Target, a RING-type E3 ubiquitin transferase from Striga (possibly a single domain of it): MDPNPNPNPVDNRRRPGYEYRHQIEIDEGRVNTNRRISLEGRCAFEFQTRTNFILKPRDSGAGEITLCSETISERLFGYEFDYELFPHSQYRLREYWMPEAQIQELIREATDLCRSTLLSTADRGPRVIPVTLRIVVCTVQQDGEELGATMDRAIRVENLVPDPVDVNWALGVFVMEHMARSRLEDVELGFGLMRSCPICERAPTLGAQLSTIACGHTFHSHCIVRSLRNKNSCPVCNVPVYDENPE

Starting design, a 94-residue minibinder: SEEEKEKQRKAKEEHVKRRISLPIRAYEKKGDEGDEEAMKAAIKLYDLMKEILKAIKKDDLEKVDEIIEKYEKKAPEFQKEVFKAFKKMAKRLK

Modelled complex:
Amino acid sequence: MDPNPNPNPVDNRRRPGYEYRHQIEIDEGRVNTNRRISLEGRCAFEFQTRTNFILKPRDSGAGEITLCSETISERLFGYEFDYELFPHSQYRLREYWMPEAQIQELIREATDLCRSTLLSTADRGPRVIPVTLRIVVCTVQQDGEELGATMDRAIRVENLVPDPVDVNWALGVFVMEHMARSRLEDVELGFGLMRSCPICERAPTLGAQLSTIACGHTFHSHCIVRSLRNKNSCPVCNVPVYDENPE
Amino acid sequence: SEEEKEKQRKAKEEHVKRRISLPIRAYEKKGDEGDEEAMKAAIKLYDLMKEILKAIKKDDLEKVDEIIEKYEKKAPEFQKEVFKAFKKMAKRLK
């Protein structure tokens, strides 16, 4: 068998102006869990992805600026991890624009940790094992960039599409199955798609997530989803956007 | 062609994981709030997802329909719309 050297798990295909750090731990000391769950004879791993969104100025005296944070949870039941069973965590990491190679390495690390923990404690009964994935999503001020411009393009919760479980079912289906979303890698191309968002009145930035809906109008993806939570109509032309009774 | 088949199989697996995980997470939230029947439903949907992924890995897409019907027969009424969606997902895999 030809051994393949294991490259550094940090993805070297960098997105200019963004950096990502991660840390994984088993958190058996976590007190703030409600363990009312029936395990039905199984172990469960409770994964919490705890993400800090920060801005890193070029001025060394300013230090890192915390913008916001979020936590999402996902459970894996059973003794096997053969199927890459982090679909919501993996999906959310892509929303952070995290490089795919780093996402896959993080999932692999978490899976290996869980597997080894389960094997080393095989004689213990069914239980919930808390796993914490600590993520730092860092927007980095670039040479020649004003700090206000860095702030405008910063990845943070307010410019992410809401988690589909936090909206009504029909909208959730629309977000997951029918709404195209793309991250803007070229600002001039972005102006061709949308000069300013009709909802927030801001121009697209590097890293902006844009969606064009069926009527042809384009918005920041987070803007249109939040608008649709309140009213199922295009804010520009008033036609309905999604099917309220999806088949 | 062998690489293209593997790529298509992975895409089907990702679609299934994404589509089924949404109600799993919704039921888990209700379970965390005290709804034990919702938590039992989440666990059963987790098992359903694993069976479907095994069938896709073996390229047995007709088995997917059988698996969905098996779980639907024993599912409580509150999961009716979820299983309707799973049947539509299965049609798209073919």

The site combined hydrophobic and charged surfaces. The binder's first helix lay across target H88 and a helical stretch running from P164 to E177, and reached as far as R75. Its second helix met target I37, R42, F77 and Y83, while its fourth touched W169 and the terminal E247. All structures here, and all verdicts on whether binding rose, fell or held, were computed rather than measured. Each step altered the incumbent, the best design up to that point.

Step 1 combined E14W and E28W in the first helix with A85L in the fourth. Binder E14 had sat near the like-charged target E84, while E28 had touched target R75 and A85 target W169. In this variant, predicted recognition of the target was improved, and it became the incumbent with all three changes. The binder settled into a different position, with W14 against target P87, W28 across target I37, R75 and F77, and L85 still on W169. Relief of charge repulsion and greater burial of nonpolar surface may both have helped, but no single change could be credited.

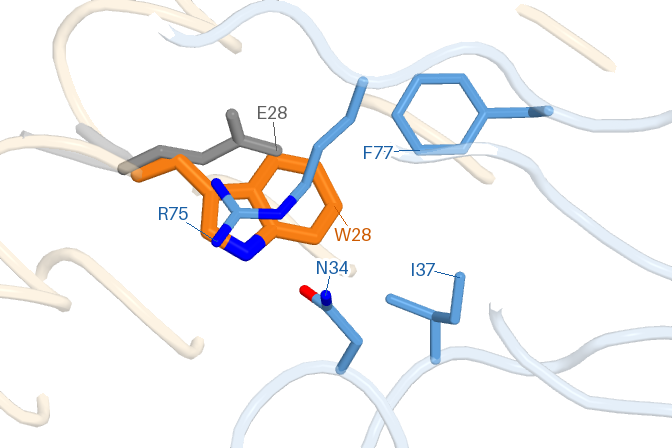
E28W is shown with target N34, I37, R75 and F77, the old side chain in gray, the new in orange and the target's residues in blue. These views use one predicted model apiece and draw its polar contacts as dashes; the description keeps to bonds found in a majority of the models.

Step 2 made L22F in the first helix, where the leucine nestled among target H88, P164, V165, W169, G172 and M176. The consequence was that predicted binding worsened. No reliable placement of the binder emerged, so new contacts could not be read. A rigid aromatic ring was probably too bulky, or of unsuitable shape, for the hollow that held leucine.

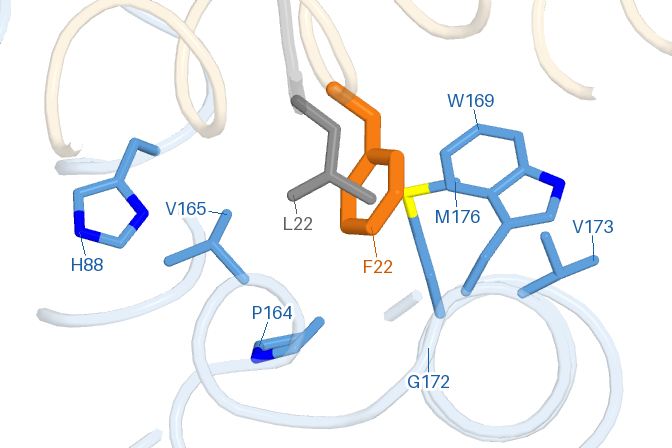
L22F is shown with target H88, P164, V165, W169, G172, V173 and M176.

Step 3 tried L22Q, placing an amide of roughly leucine's size in the same largely nonpolar surroundings. With this change, modelled binding weakened. Q22 made a backbone hydrogen bond with target H88 and touched H88 and W169, but gave up P164, V165, G172 and M176. Burying an amide costs its bonds to water, which suggested that the site needed hydrophobic character as well as a suitable size.

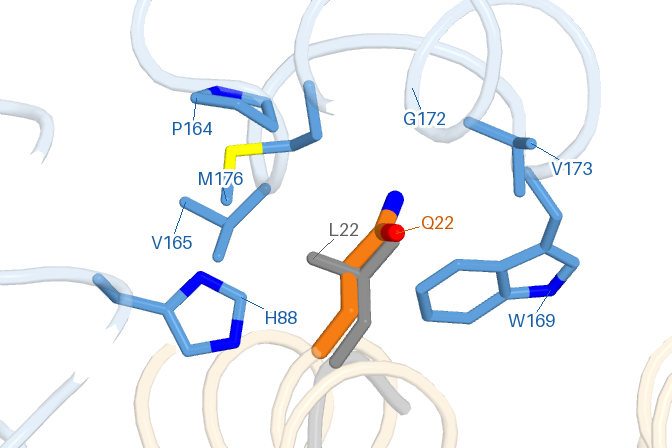
L22Q is shown among target H88, P164, V165, W169, G172, V173 and M176.

Step 4 brought together A26V, L85Q and K88E. Binder A26 had grazed target V165, L85 had rested on target W169, and K88 had brushed the target's tail at N245, P246 and E247. Predicted binding under these changes was impaired. V26 found no lasting partner, Q85 stayed on W169, and E88 lay against E247. The binder moved, and its R18 and R19 lost their links to target E177 and E247, respectively. A polar group on a tryptophan ring and an acid beside an acidic tail were both plausible liabilities, though their effects could not be separated.

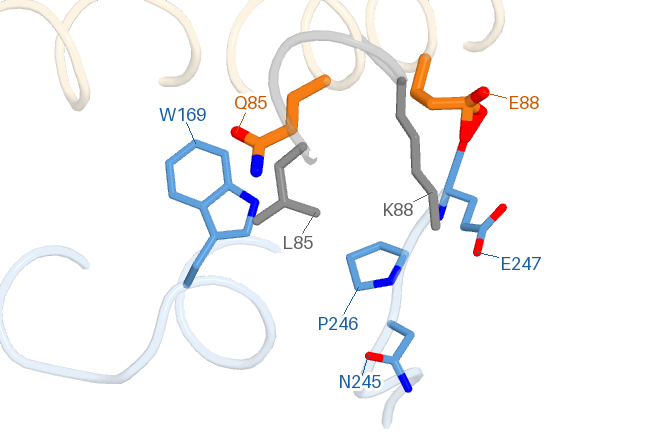
K88E and L85Q are shown with target W169, N245, P246 and E247.

Step 5 introduced P23W at a first-helix proline that leaned against target W169. The modelled interface afterward was plausibly less stable. W23 also touched W169, but the binder was repositioned. Although it gained contacts, including a salt bridge from its K50 to target E80, it lost the hydrogen bonds from its R19 to target E247 and its S21 to target H88. The large ring may have displaced a helix that compact proline had allowed to sit close.

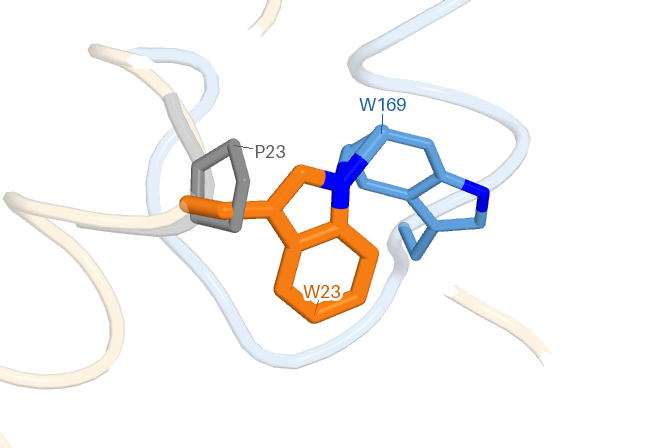
P23W is shown beside target W169.

Step 6 returned to the binder leucine lodged between target H88 and M176, this time with L22S. In this variant, computed recognition was poorer than in the incumbent, and the binder could not be placed with any certainty. Serine presumably left the hollow unfilled. Taken with phenylalanine and glutamine, it pointed to a need for a nonpolar side chain of about leucine's size and shape.

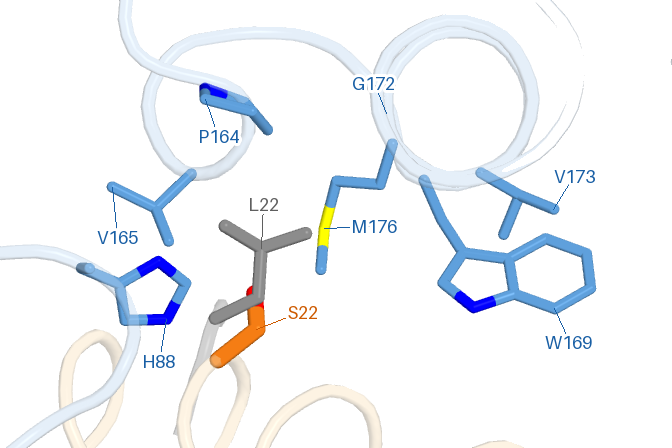
L22S is shown with target H88, P164, V165, W169, G172, V173 and M176.

Step 7 made L53V in the second helix, where the leucine touched target F81. The predicted effect was that binding worsened. V53 made no persistent contact, and binder L22 lost target V165, although binder R92 now reached target E247. Valine is shorter than leucine and less favorable in a helix, so reduced reach or a less stable helix could have been responsible.

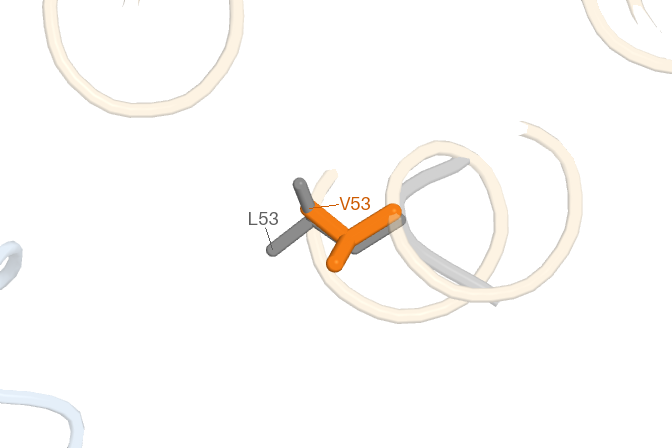
L53V is shown with no target residue near enough to be drawn.

Step 8 changed the first helix with R18Y, A26M and D32N. Binder R18 had lain along target M176 and formed a salt bridge with E177, and A26 had skimmed target V165. Binder D32 had paired with target R75 while sitting near the acidic E46. With these changes, predicted binding weakened. In a rearranged complex, Y18 touched target H88, Y91 and M176, M26 covered V165 and W169, and N32 hydrogen-bonded to R75. The added nonpolar contact apparently did not repay the lost salt bridges and the loosened hold of binder W14 and R19, though the blame could not be apportioned.

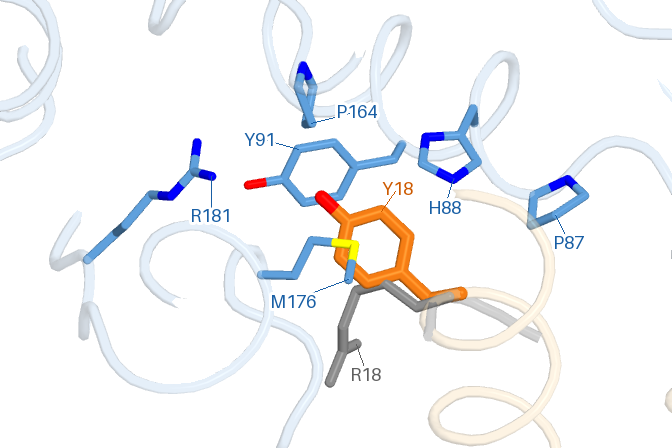
R18Y is shown with target P87, H88, Y91, P164, M176 and R181.

Step 9 combined R18H, P23V and D32E, replacing the binder residues that met target M176 and E177, W169, and R75, respectively. Binding was predicted to be impaired, and no dependable arrangement of the complex was found. Histidine lacks arginine's reach and reliable charge, valine alters the local helix, and glutamate carries its charge farther out than aspartate. Any of these might have mattered, and there were no contacts to decide among them.

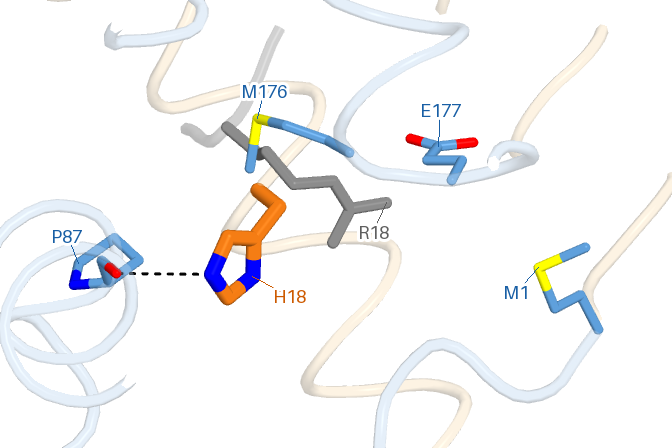
R18H is shown with target M1, P87, M176 and E177.

Step 10 made M39H in the second helix, at a methionine with no consistent target partner in the incumbent. The modelled interface was plausibly as stable as before, and the incumbent was retained. H39 touched target I37. Elsewhere, gains such as a salt bridge from binder K50 to target E80 were accompanied by losses at target H88 and M176. A mostly uncharged ring here seemed to offer no net advantage.

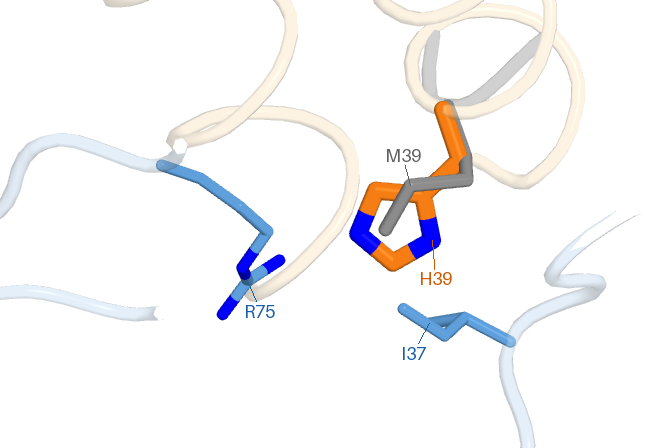
M39H is shown with target I37 and R75.

Step 11 combined E36D, K50E and L85W. Binder E36 and K50 had formed salt bridges with target R36 and E40, respectively, and binder L85 had rested on target W169. In this variant, predicted recognition was about equal to that of the incumbent, and the changes were not kept. D36 preserved the bridge to R36, W85 remained on W169, and E50 only brushed target F77 and Y79. Either each change was tolerated or their effects offset one another.

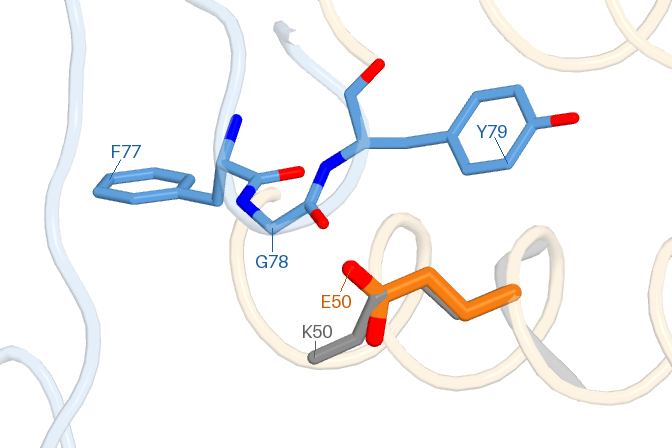
K50E is shown with target F77, G78 and Y79.

Step 12 tried M39E, again at the binder methionine that lacked a regular contact. Predicted binding improved by a large margin, and this variant became the incumbent. E39 formed a salt bridge with target R36 as the binder adjusted its position. The gain came even though binder R18 lost its bridge to target E177 and binder L22 its contact with target M176. Since histidine had done no better than methionine, the likely advantage was a negative charge facing the target's arginine-rich loop.

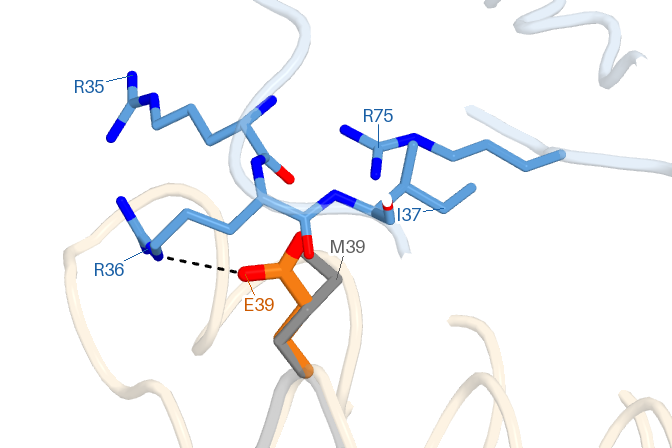
M39E is shown with target R35, R36, I37 and R75.

Step 13 made Y46H in the second helix. The tyrosine had lain against target L76 and F77 and hydrogen-bonded to the backbone of F77. With this change, modelled binding improved, and H46 was carried into a new incumbent. The histidine kept contact with F77 and made a backbone hydrogen bond with target Y79. Binder E13 and M49 also came against target Y83 and E80, respectively, while binder K17 left target E84. The smaller ring may have let this side of the binder seat more closely.

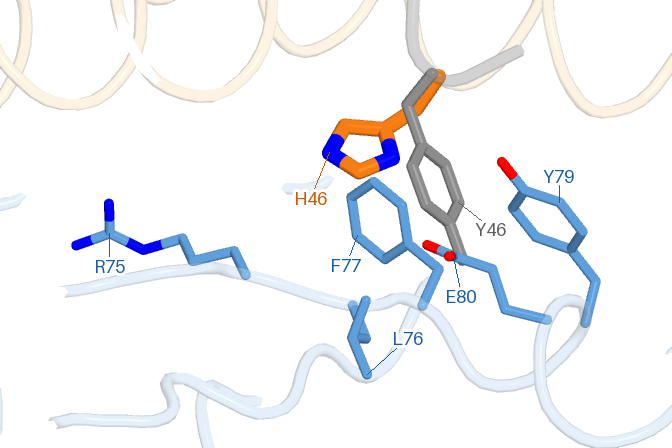
Y46H is shown with target R75, L76, F77, Y79 and E80.

Step 14 introduced D32G, removing the binder carboxylate that paired with target R75 but also lay near target E46. Predicted binding under this change was impaired. G32 held no stable contact, and the interactions gained in the previous step with target Y79, E80 and Y83 disappeared. The salt bridge was probably worth more than the nearby repulsion cost, although glycine's tendency to loosen a helix may have contributed.

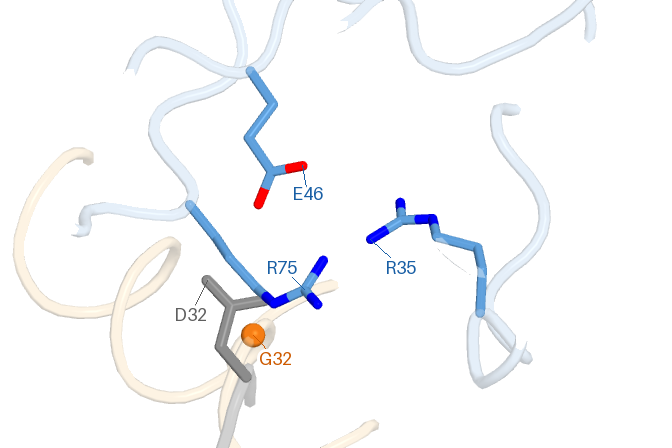
D32G is shown with target R35, E46 and R75.

Step 15 made R19L in the first helix. The arginine had lain along target V173, formed a salt bridge with E177 and hydrogen-bonded to the backbone of E247. The computed interface afterward was plausibly less stable. L19 touched E177 but could make neither polar interaction, and binder A26 and L85 slipped away from target W169 and P246, respectively. Arginine had apparently tied the target's helix and tail to the binder in a way that leucine could not.

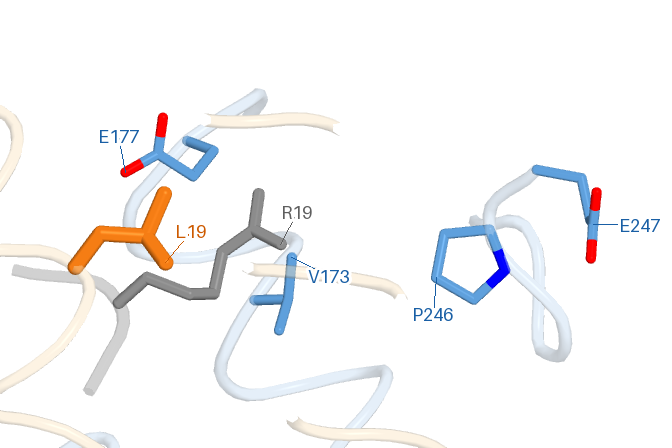
R19L is shown with target V173, E177, P246 and E247.

The best design overall was the incumbent from step 13, carrying E14W, E28W, M39E, Y46H and A85L. It was predicted to bind far better than the starting design, and its interface was modelled with confidence.

Final design: SEEEKEKQRKAKEWHVKRRISLPIRAYWKKGDEGDEEAEKAAIKLHDLMKEILKAIKKDDLEKVDEIIEKYEKKAPEFQKEVFKLFKKMAKRLK

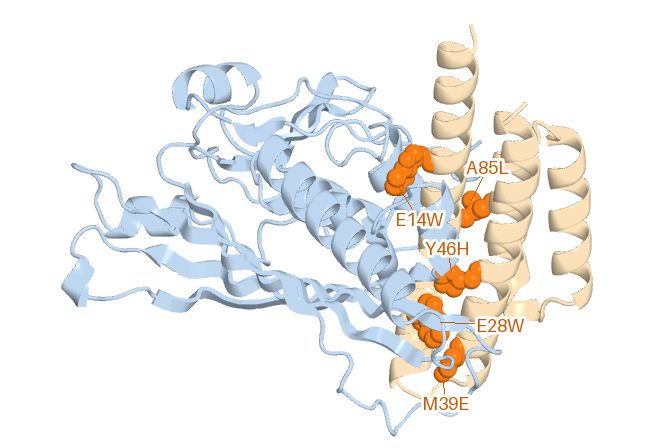
The whole final complex is shown with the target in pale blue, the binder in pale orange and the side chains that differ from the start as orange spheres.

The predictions favored a binder with a closely fitted nonpolar center. Leucine at binder position 22 suited the hollow around target P164, G172, V173 and M176, and proline at 23 suited the neighboring W169. Leucine at 53 reached the target where valine did not, ending beside target Y83 and L85. Binder W14, W28 and L85 were favored as a group, and in the final model they covered the target's amino terminus and F86, its R75, and its W169, respectively. At binder position 46, histidine was preferred to tyrosine beside target F77 and Y79.

Around that center, the predictions favored complementary charges: arginine at binder position 19 for target E177 and the tail, and aspartate at 32 for target R75. Glutamate at 39, near the target's basic loop, gave the largest predicted gain, although in the final model it lay against target I37 and its bridge to R36 was no longer evident. The changes to avoid were aromatic or polar replacements at binder position 22, a bulky ring at 23, a shorter side chain at 53, and loss of the charge at 19 or 32. Keeping binder R18 and K88 also appeared prudent, but their replacements had been tested only alongside other changes.